# Tuning a minibinder against nitrogen regulatory protein PII

The starting design is an 82-residue minibinder that sits on its target, nitrogen regulatory protein PII, using a helix and several strands. Every structure and every effect on binding described here comes from computation rather than experiment.

Target sequence: MKFAALVAIVPEEQEAKAIDIAKQTGAGGVTILDARGIAAQEKRTFLGLTYEGSQSVLLFVLERKLSLQVMKALADELKLKEHAKGVVFTVPLEHLAGIDTGQIERFEERIKDDL

Starting binder: DELIVSLSDGKRVRSKIKNVYAAMALAIYLAVIFKVDVSAIVKEDGKKYYITVTREKDDDGKEYFVLRIKDDDGNEFILYIN

Backbone model:
């Protein structure tokens, strides 16, 4: 089984839309965490982005091909590149050394039931 | 050339990731899922980024995570994740 972790950090007001986009694209579950970003340097975007204020961190564990589809849908429909107001990335998990793939699979099954 | 994510339980996770956003995503994922502190150094386009995610507790005993990313120029970003 080829899994990827997909992590999205979006403004709080976009959380519901992000979840809807992911679900419509085929995601089965998500872990939602509240967050607040602070830039240590005033007036600087970090990595071309601004994370100040209330944010949501969305964690998905998805089949690898689906994770790419969800990542693209989120980036496009939330216009993340155009507005520099969030980030979404996937990390393939099958090529990681030192991680227990059984724990990944059990986590994916658990969060599938949360949607 | 490889990203090494050091976990507080002594494990080290290796990846061919060279993108700082992907490294941040991996660090958040590992810290949250395995409930450990993580640290990583990633080099992208000649610039080093230092990433940590630490597990902390508030006054009520509720767990949260703190993501910190610093670059070589002293720029820093902090994200508090509940």
């Amino acid at each position: 089984m080829k899994f990827a972790a997909l992590v999205a950090i979006v403004p709080e007001e976009q959380e519901a839309k992000a979840i809807d986009i992911a679900k419509q694209t085929g995601a089965g579950g998500v872990t939602i965490l509240d967050a607040r970003g602070i830039a240590a340097q005033e007036k600087r975007t970090f990595l071309g982005l601004t994370y100040e204020g209330s944010q949501s961190v969305l964690l998905f564990v998805l089949e690898r091909k689906l994770s790419l589809q969800v990542m693209k849908a989120l980036a496009d429909e939330l216009k993340l590149k155009e507005h520099a107001k969030g980030v979404v990335f996937t990390v393939p998990l099958e090529h990681l050394a030192g991680i227990d793939t059984g724990q990944i699979e059990r986590f994916e099954e658990r969060i599938k039931d949360d949607l | 050339d490889e990203l090494i994510v050091s976990l507080s339980d002594g494990k080290r996770v290796r990846s061919k990731i060279k993108n700082v956003y992907a490294a941040m995503a991996l660090a958040i994922y590992l810290a949250v899922i395995f409930k450990v502190d993580v640290s990583a150094i990633v080099k992208e386009d000649g610039k080093k980024y230092y990433i940590t995610v630490t597990r902390e507790k508030d006054d009520d005993g509720k767990e949260y995570f703190v993501l910190r990313i610093k670059d070589d120029d002293g720029n820093e970003f902090i994200l508090y994740i509940n």

The binder's helix 1 lays Tyr21, Ala25, Leu26, Tyr29 and Val32 across a largely hydrophobic face of the target. Strand 6 forms backbone hydrogen bonds with target Asp34, Arg36, Ile38 and Ala40, while strand 2 bonds to the backbone of target Ala97.

Each mutant is made from, and compared with, the best design so far: the incumbent. Residues belong to the binder unless marked as the target's.

## 1. Leu79Asp/Asn82Val

On strand 6, Leu79 rests against target Ile9, Ala35, Arg36 and Gln55, and Asn82 pairs with the backbone of target Asp34. When Leu79Asp/Asn82Val is introduced, the predicted complex is far weaker.

No reliable binding arrangement emerges. Burying a carboxylate in a mostly nonpolar site is the likely problem, though the valine may contribute.

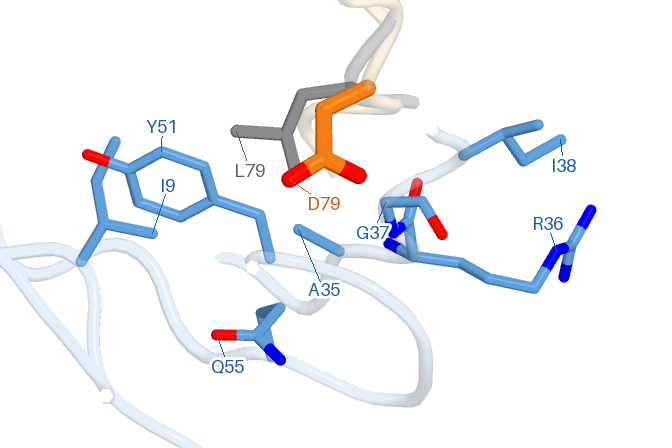
Leu79Asp laid onto the earlier design's pose near target Ile9, Ala35 and Gln55, with the old side chain gray, the new one orange and target residues blue. Only one of the repeated predictions is pictured each time, with dashes for its possible hydrogen bonds; a bond that most other predictions lack is treated as absent in the text.

## 2. Tyr21Thr/Ala22Phe/Ala25Leu

In the helix, Tyr21 hydrogen-bonds to the backbone of target Leu47 and touches target Val87 and Phe89. Ala22 grazes target Phe89 through Val91, and Ala25 meets target Val7. Of the incumbent and this mutant, the better predicted binder is the incumbent, by far.

The mutant cannot be placed with confidence. Shrinking the tyrosine while enlarging both alanines probably spoils the helix's fit.

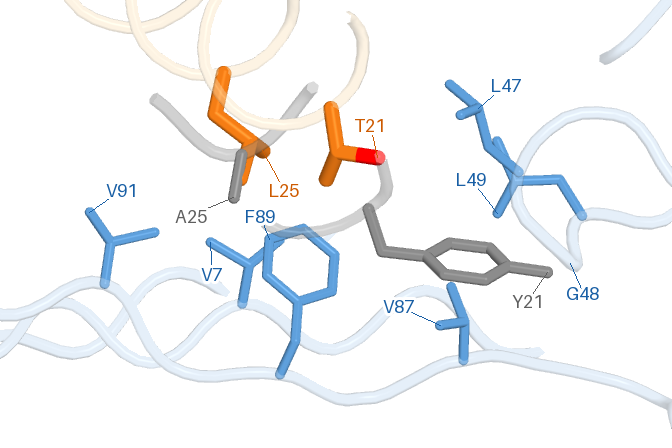
Tyr21Thr and Ala25Leu with target Val7, Leu47, Val87 and Phe89.

## 3. Tyr29Leu

A single change is made to the helix: Tyr29Leu, replacing a ring that touches target Ala5, Val61 and Leu93. The computed outcome is an improvement, and this mutant becomes the incumbent.

Leucine keeps only target Ala5, but Val13, Met24 and Ile33 gain contacts with target Ile99, Leu49 and Ile104, respectively. A smaller hydrophobic side chain may let the surrounding surface settle more comfortably.

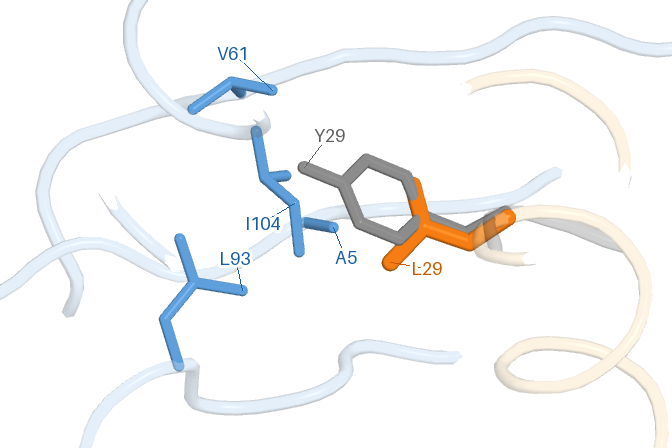
Tyr29Leu with target Ala5, Val61 and Leu93.

## 4. Leu26Trp

Leu26 reaches from the helix to target Val91 and Leu96. Should Leu26Trp be made, recognition of the target is expected to deteriorate sharply.

Tryptophan adds target Leu93 and Ile99 to those partners, but Val13 loses target Leu96 and Arg14 loses its backbone bond to target Ala97. The bulky ring seems to make its contacts at strand 2's expense.

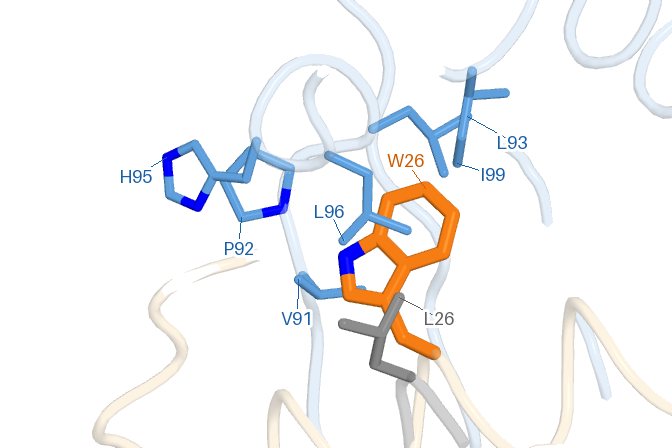
Leu26Trp with target Val91, Leu93, Leu96 and Ile99.

## 5. Arg12His/Ala25Ile/Phe77Ala

Arg12 on strand 2 skims target Ala97 and Gly98, Ala25 meets target Val7, and Phe77 on strand 6 nestles among target Gly37, Ile38, Phe46, Leu49 and Tyr51. When it comes to these substitutions, predicted binding gets much worse.

There is no convincing complex to inspect. Emptying the phenylalanine's site and crowding position 25 are both plausible causes.

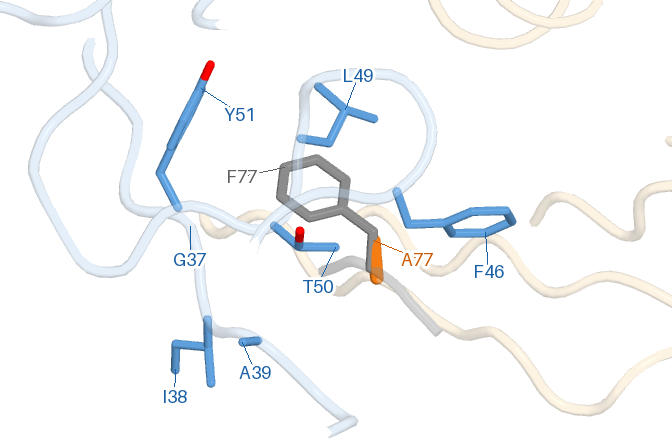
Phe77Ala with target Ile38, Phe46, Leu49 and Tyr51.

## 6. Val13Leu

Val13 on strand 2 lies against target Leu96 and Ile99. The Val13Leu mutant is predicted to bind far less tightly than the incumbent.

Leucine touches target Gly98 instead, and the bond between Arg14 and target Ala97 disappears again. Even one extra carbon appears enough to shift the strand against this target loop.

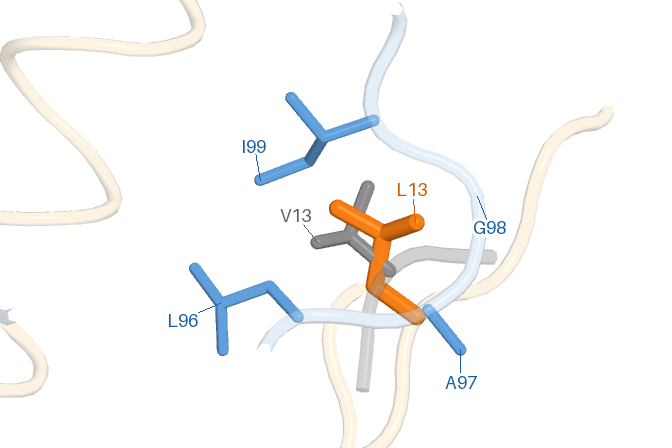
Val13Leu beside target Leu96 through Ile99.

## 7. Ile33Leu/Leu79Phe

Ile33 in the helix touches target Ile104 and Phe107, while Leu79 contacts target Ile9, Ala35 and Gln55. With Ile33Leu/Leu79Phe introduced, the modelled complex is much weaker.

Leu33 retains only target Phe107. Phe79 adds target Arg36 and Gly37, but helix contacts shift, with Met24 losing target Ile9 and Leu26 losing target Val91. The ring may be too large, although neither substitution is tested alone.

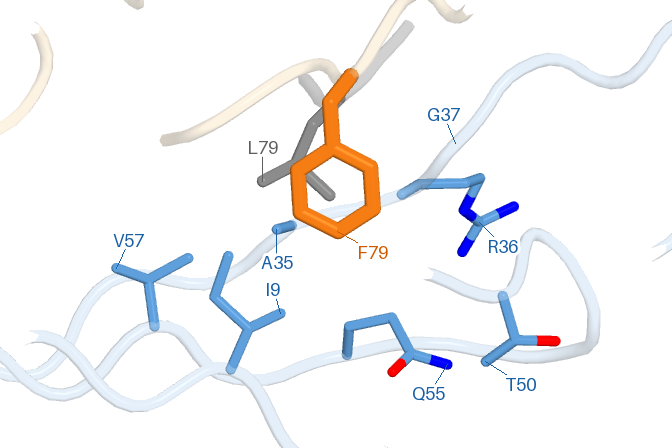
Leu79Phe with target Ile9, Ala35, Arg36 and Gln55.

## 8. Lys11Thr/Arg12Val/Met24Trp

Lys11 and Arg12 only brush the target around its Gly98, whereas Met24 in the helix sits against target Ile9 and Leu49. Between the incumbent and this mutant, the prediction strongly favors the incumbent.

The mutant finds no dependable docking position. Since the strand residues are peripheral, an oversized tryptophan is the leading suspect.

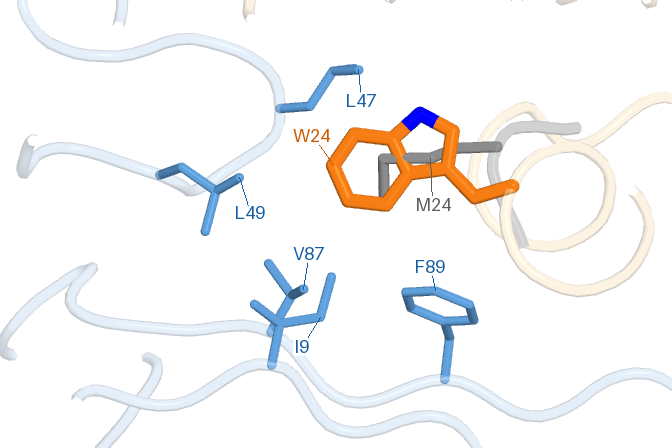
Met24Trp with target Ile9, Leu49 and Phe89.

## 9. Ile33Leu/Tyr80Glu

The next change is Ile33Leu/Tyr80Glu. Ile33 contacts target Ile104 and Phe107, while Tyr80 on strand 6 leans on target Ile38 and pairs with the backbone of target Arg36. The result is better predicted binding, and both substitutions carry forward.

Glu80 keeps the backbone bond and adds a salt bridge to target Arg36, while Leu33 preserves isoleucine's partners. Lys16 also gains a backbone bond to target His95. The charge pairing is an appealing explanation, but its share cannot be separated from the leucine's.

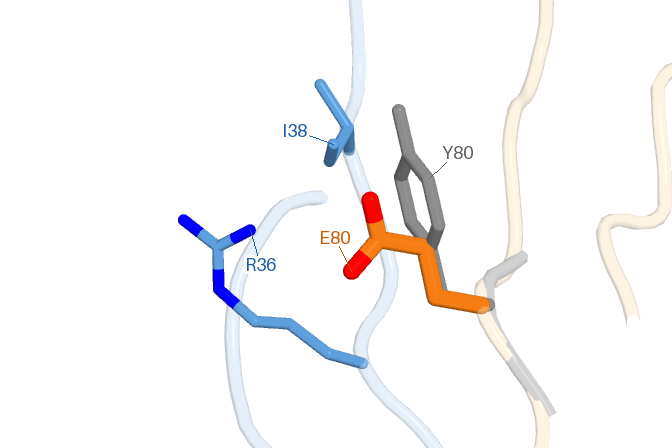
Tyr80Glu with target Arg36 and Ile38.

## 10. Ser15Ala/Leu33Ile/Glu80Tyr

This mutant reverses both of those substitutions and alters Ser15, which lies on strand 2 just within reach of target His95 and Leu96. Should these changes be made, recognition is predicted to deteriorate greatly.

Ala15 touches target Ile99, but Tyr80 cannot form the salt bridge, Ile33 misses target Ile104, and the backbone bonds to target His95 and Ala97 vanish. A disturbed strand 2 may compound the cost of the reversals.

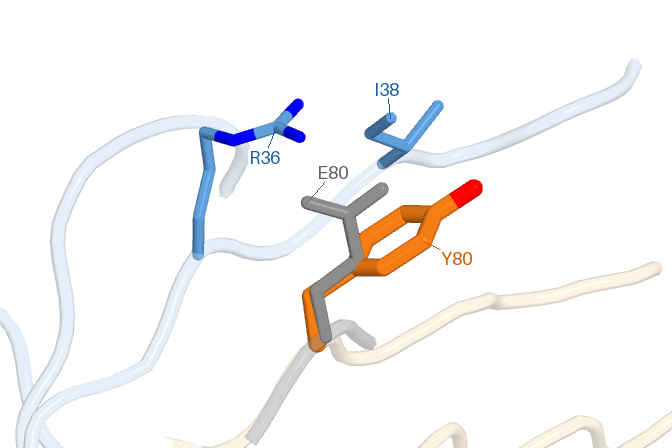
Glu80Tyr with target Arg36 and Ile38.

## 11. Ile17Thr/Tyr21Phe/Ile41Val

Loop residue Ile17 touches target Pro92 and His95, Tyr21 hydrogen-bonds to target Leu47, and Ile41 on strand 3 has no consistent target contact. With this trio of substitutions, computed binding gets far worse.

Phe21 still packs against the target but lacks the hydroxyl for that bond. Thr17 makes only glancing contact, and Lys16 loses its bond to target His95. Either local loss could matter, as could an effect of Val41 on the fold.

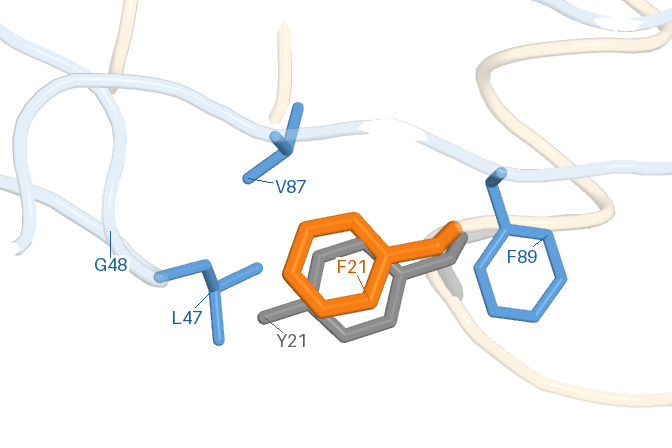
Tyr21Phe with target Leu47, Val87 and Phe89.

## 12. Arg14Tyr/Ala25Trp

Arg14 pairs with the backbone of target Ala97, and Ala25 faces target Val7. The Arg14Tyr/Ala25Trp mutant is expected to bind much less tightly than the incumbent.

No trustworthy placement is found. Leucine, isoleucine and tryptophan at position 25 all accompany this result, which suggests there is little room, though each comes with other substitutions.

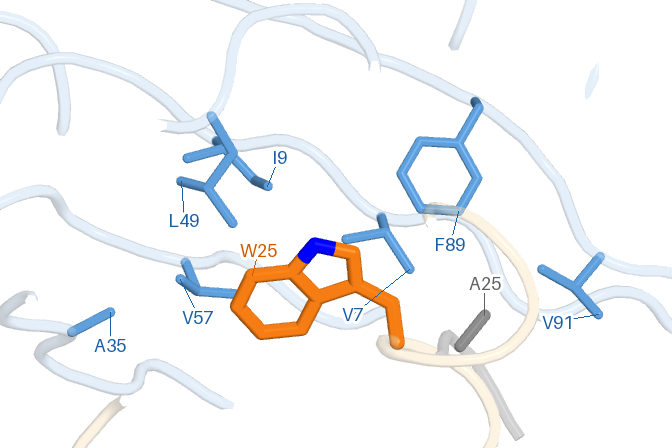
Ala25Trp with target Val7, Ile9, Phe89 and Val91.

## 13. Asn19Gly/Ala22Glu/Glu80Lys

Loop residue Asn19 grazes target Phe89, Ala22 rests on that same ring, and Glu80 forms the salt bridge to target Arg36. When these substitutions are introduced, the predicted complex is weaker.

Gly19 makes no lasting contact, and Glu22 still touches target Phe89. Lys80 keeps the backbone bond and meets target Ile38, but gives up the salt bridge. A positive charge beside arginine and a carboxylate against a hydrophobic ring are both likely liabilities.

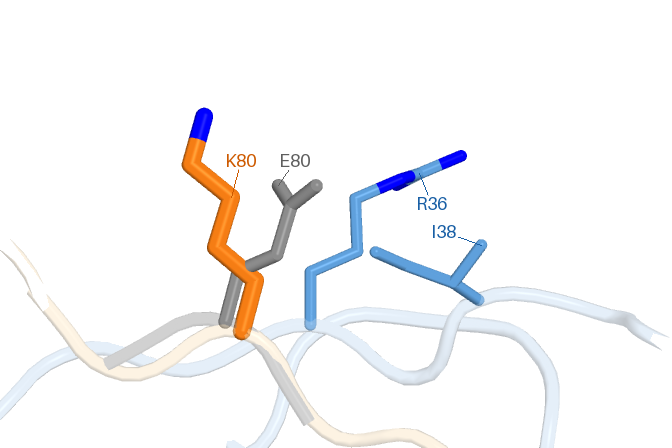
Glu80Lys with target Arg36 and Ile38.

## 14. Arg12Lys/Arg14Ala/Asn82Gln

Arg12 skims target Ala97 and Gly98, while Arg14 and Asn82 make backbone bonds to target Ala97 and Asp34, respectively. Of this mutant and the incumbent, the incumbent is by far the better computed binder.

All the replacements keep those contacts, so the local picture does not explain the decline. Elsewhere, Lys16 and Ile17 lose target His95 and Leu33 loses target Ile104, hinting at an indirect effect.

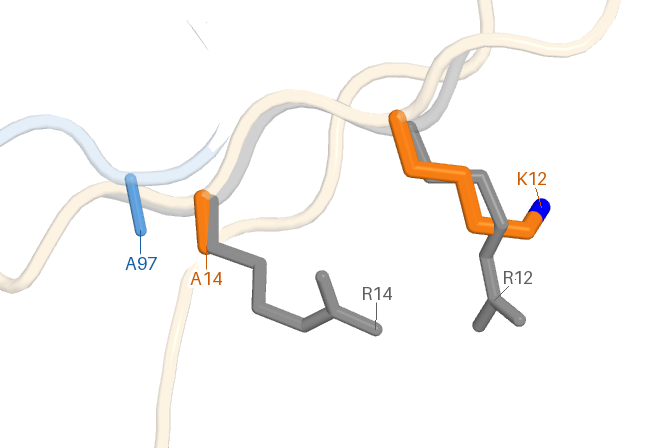
Arg14Ala and Arg12Lys with target Ala97.

## 15. Tyr49Leu

A change is made on strand 4: Tyr49Leu, where the tyrosine touches target Leu47. The predicted outcome is a decline in binding.

Leucine has no steady partner on the target, probably because it is too short to reach that loop.

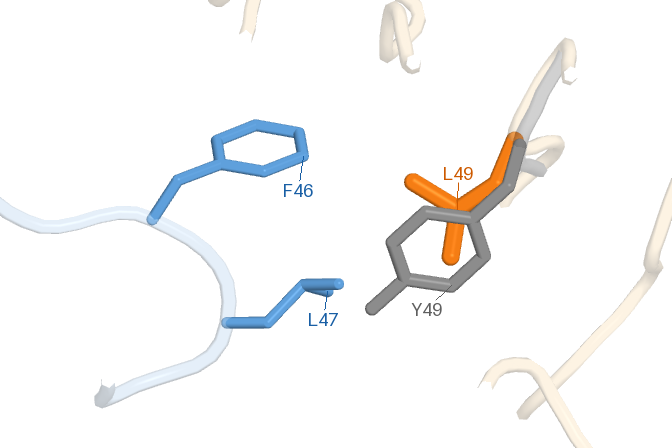
Tyr49Leu with target Phe46 and Leu47.

## 16. Phe34Asn/Ile69Val/Ile81Met

Phe34 in the helix touches target Ile99, Gln103 and Ile104. Ile69 on strand 5 meets target Phe46 and Leu47, and Ile81 on strand 6 meets target Leu33 and Val57. Should all these substitutions be made, recognition is predicted to improve, making this mutant the incumbent.

Asn34 hydrogen-bonds to target Gln103, Val69 retains target Phe46, and Met81 keeps isoleucine's partners. Ala22 gains target Val91, and Met24 and Ala25 gain target Phe89, though contacts with target Pro92 and His95 are lost. The new polar bond or a reseated helix may help, but no single substitution can take the credit.

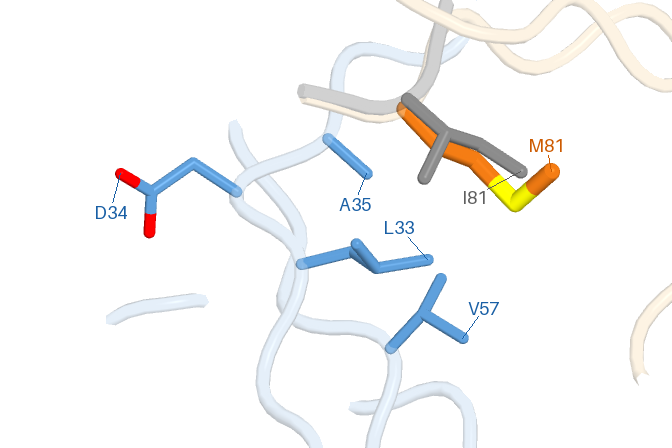
Ile81Met with target Leu33, Asp34, Ala35 and Val57.

## What PII wants from a binder

The best design is mutant 16, which carries Tyr29Leu/Ile33Leu/Phe34Asn/Ile69Val/Tyr80Glu/Ile81Met. Its interface is modelled with confidence, and its predicted binding is far better than the starting design's.

Final binder: DELIVSLSDGKRVRSKIKNVYAAMALAILLAVLNKVDVSAIVKEDGKKYYITVTREKDDDGKEYFVLRVKDDDGNEFILEMN

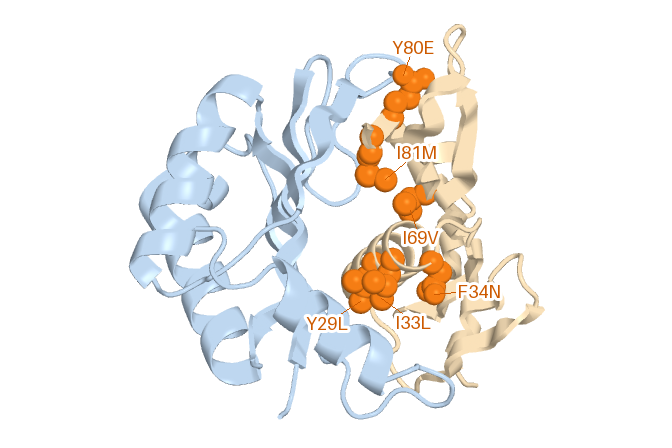
The final complex, with the target pale blue, the binder pale orange and side chains that differ from the start as orange spheres.

The predictions favor a hydrophobic helix face with carefully sized side chains: alanine at 22 and 25, methionine at 24, leucine at 26 and 29, and a tyrosine at 21 that both packs and hydrogen-bonds. Near target Gln103 and Phe107, the best design uses Leu33 and a polar Asn34.

Along strand 6, they favor intact backbone pairing, with aromatic Phe77, aliphatic Leu79, a hydrophobic residue at 81 and an acidic one at 80 facing target Arg36. Compact Val13 suits the target loop around Ala97, and Tyr49 supplies the reach to target Phe46 and Leu47. The evidence is cleanest at positions 13, 26, 29 and 49, each changed alone.

The predictions argue against extra bulk under the helix, charges on hydrophobic patches, and changes that pull strand 2 away from target Ala97. They favor a side chain that lets its neighbors keep their grip over one that simply touches more of the target.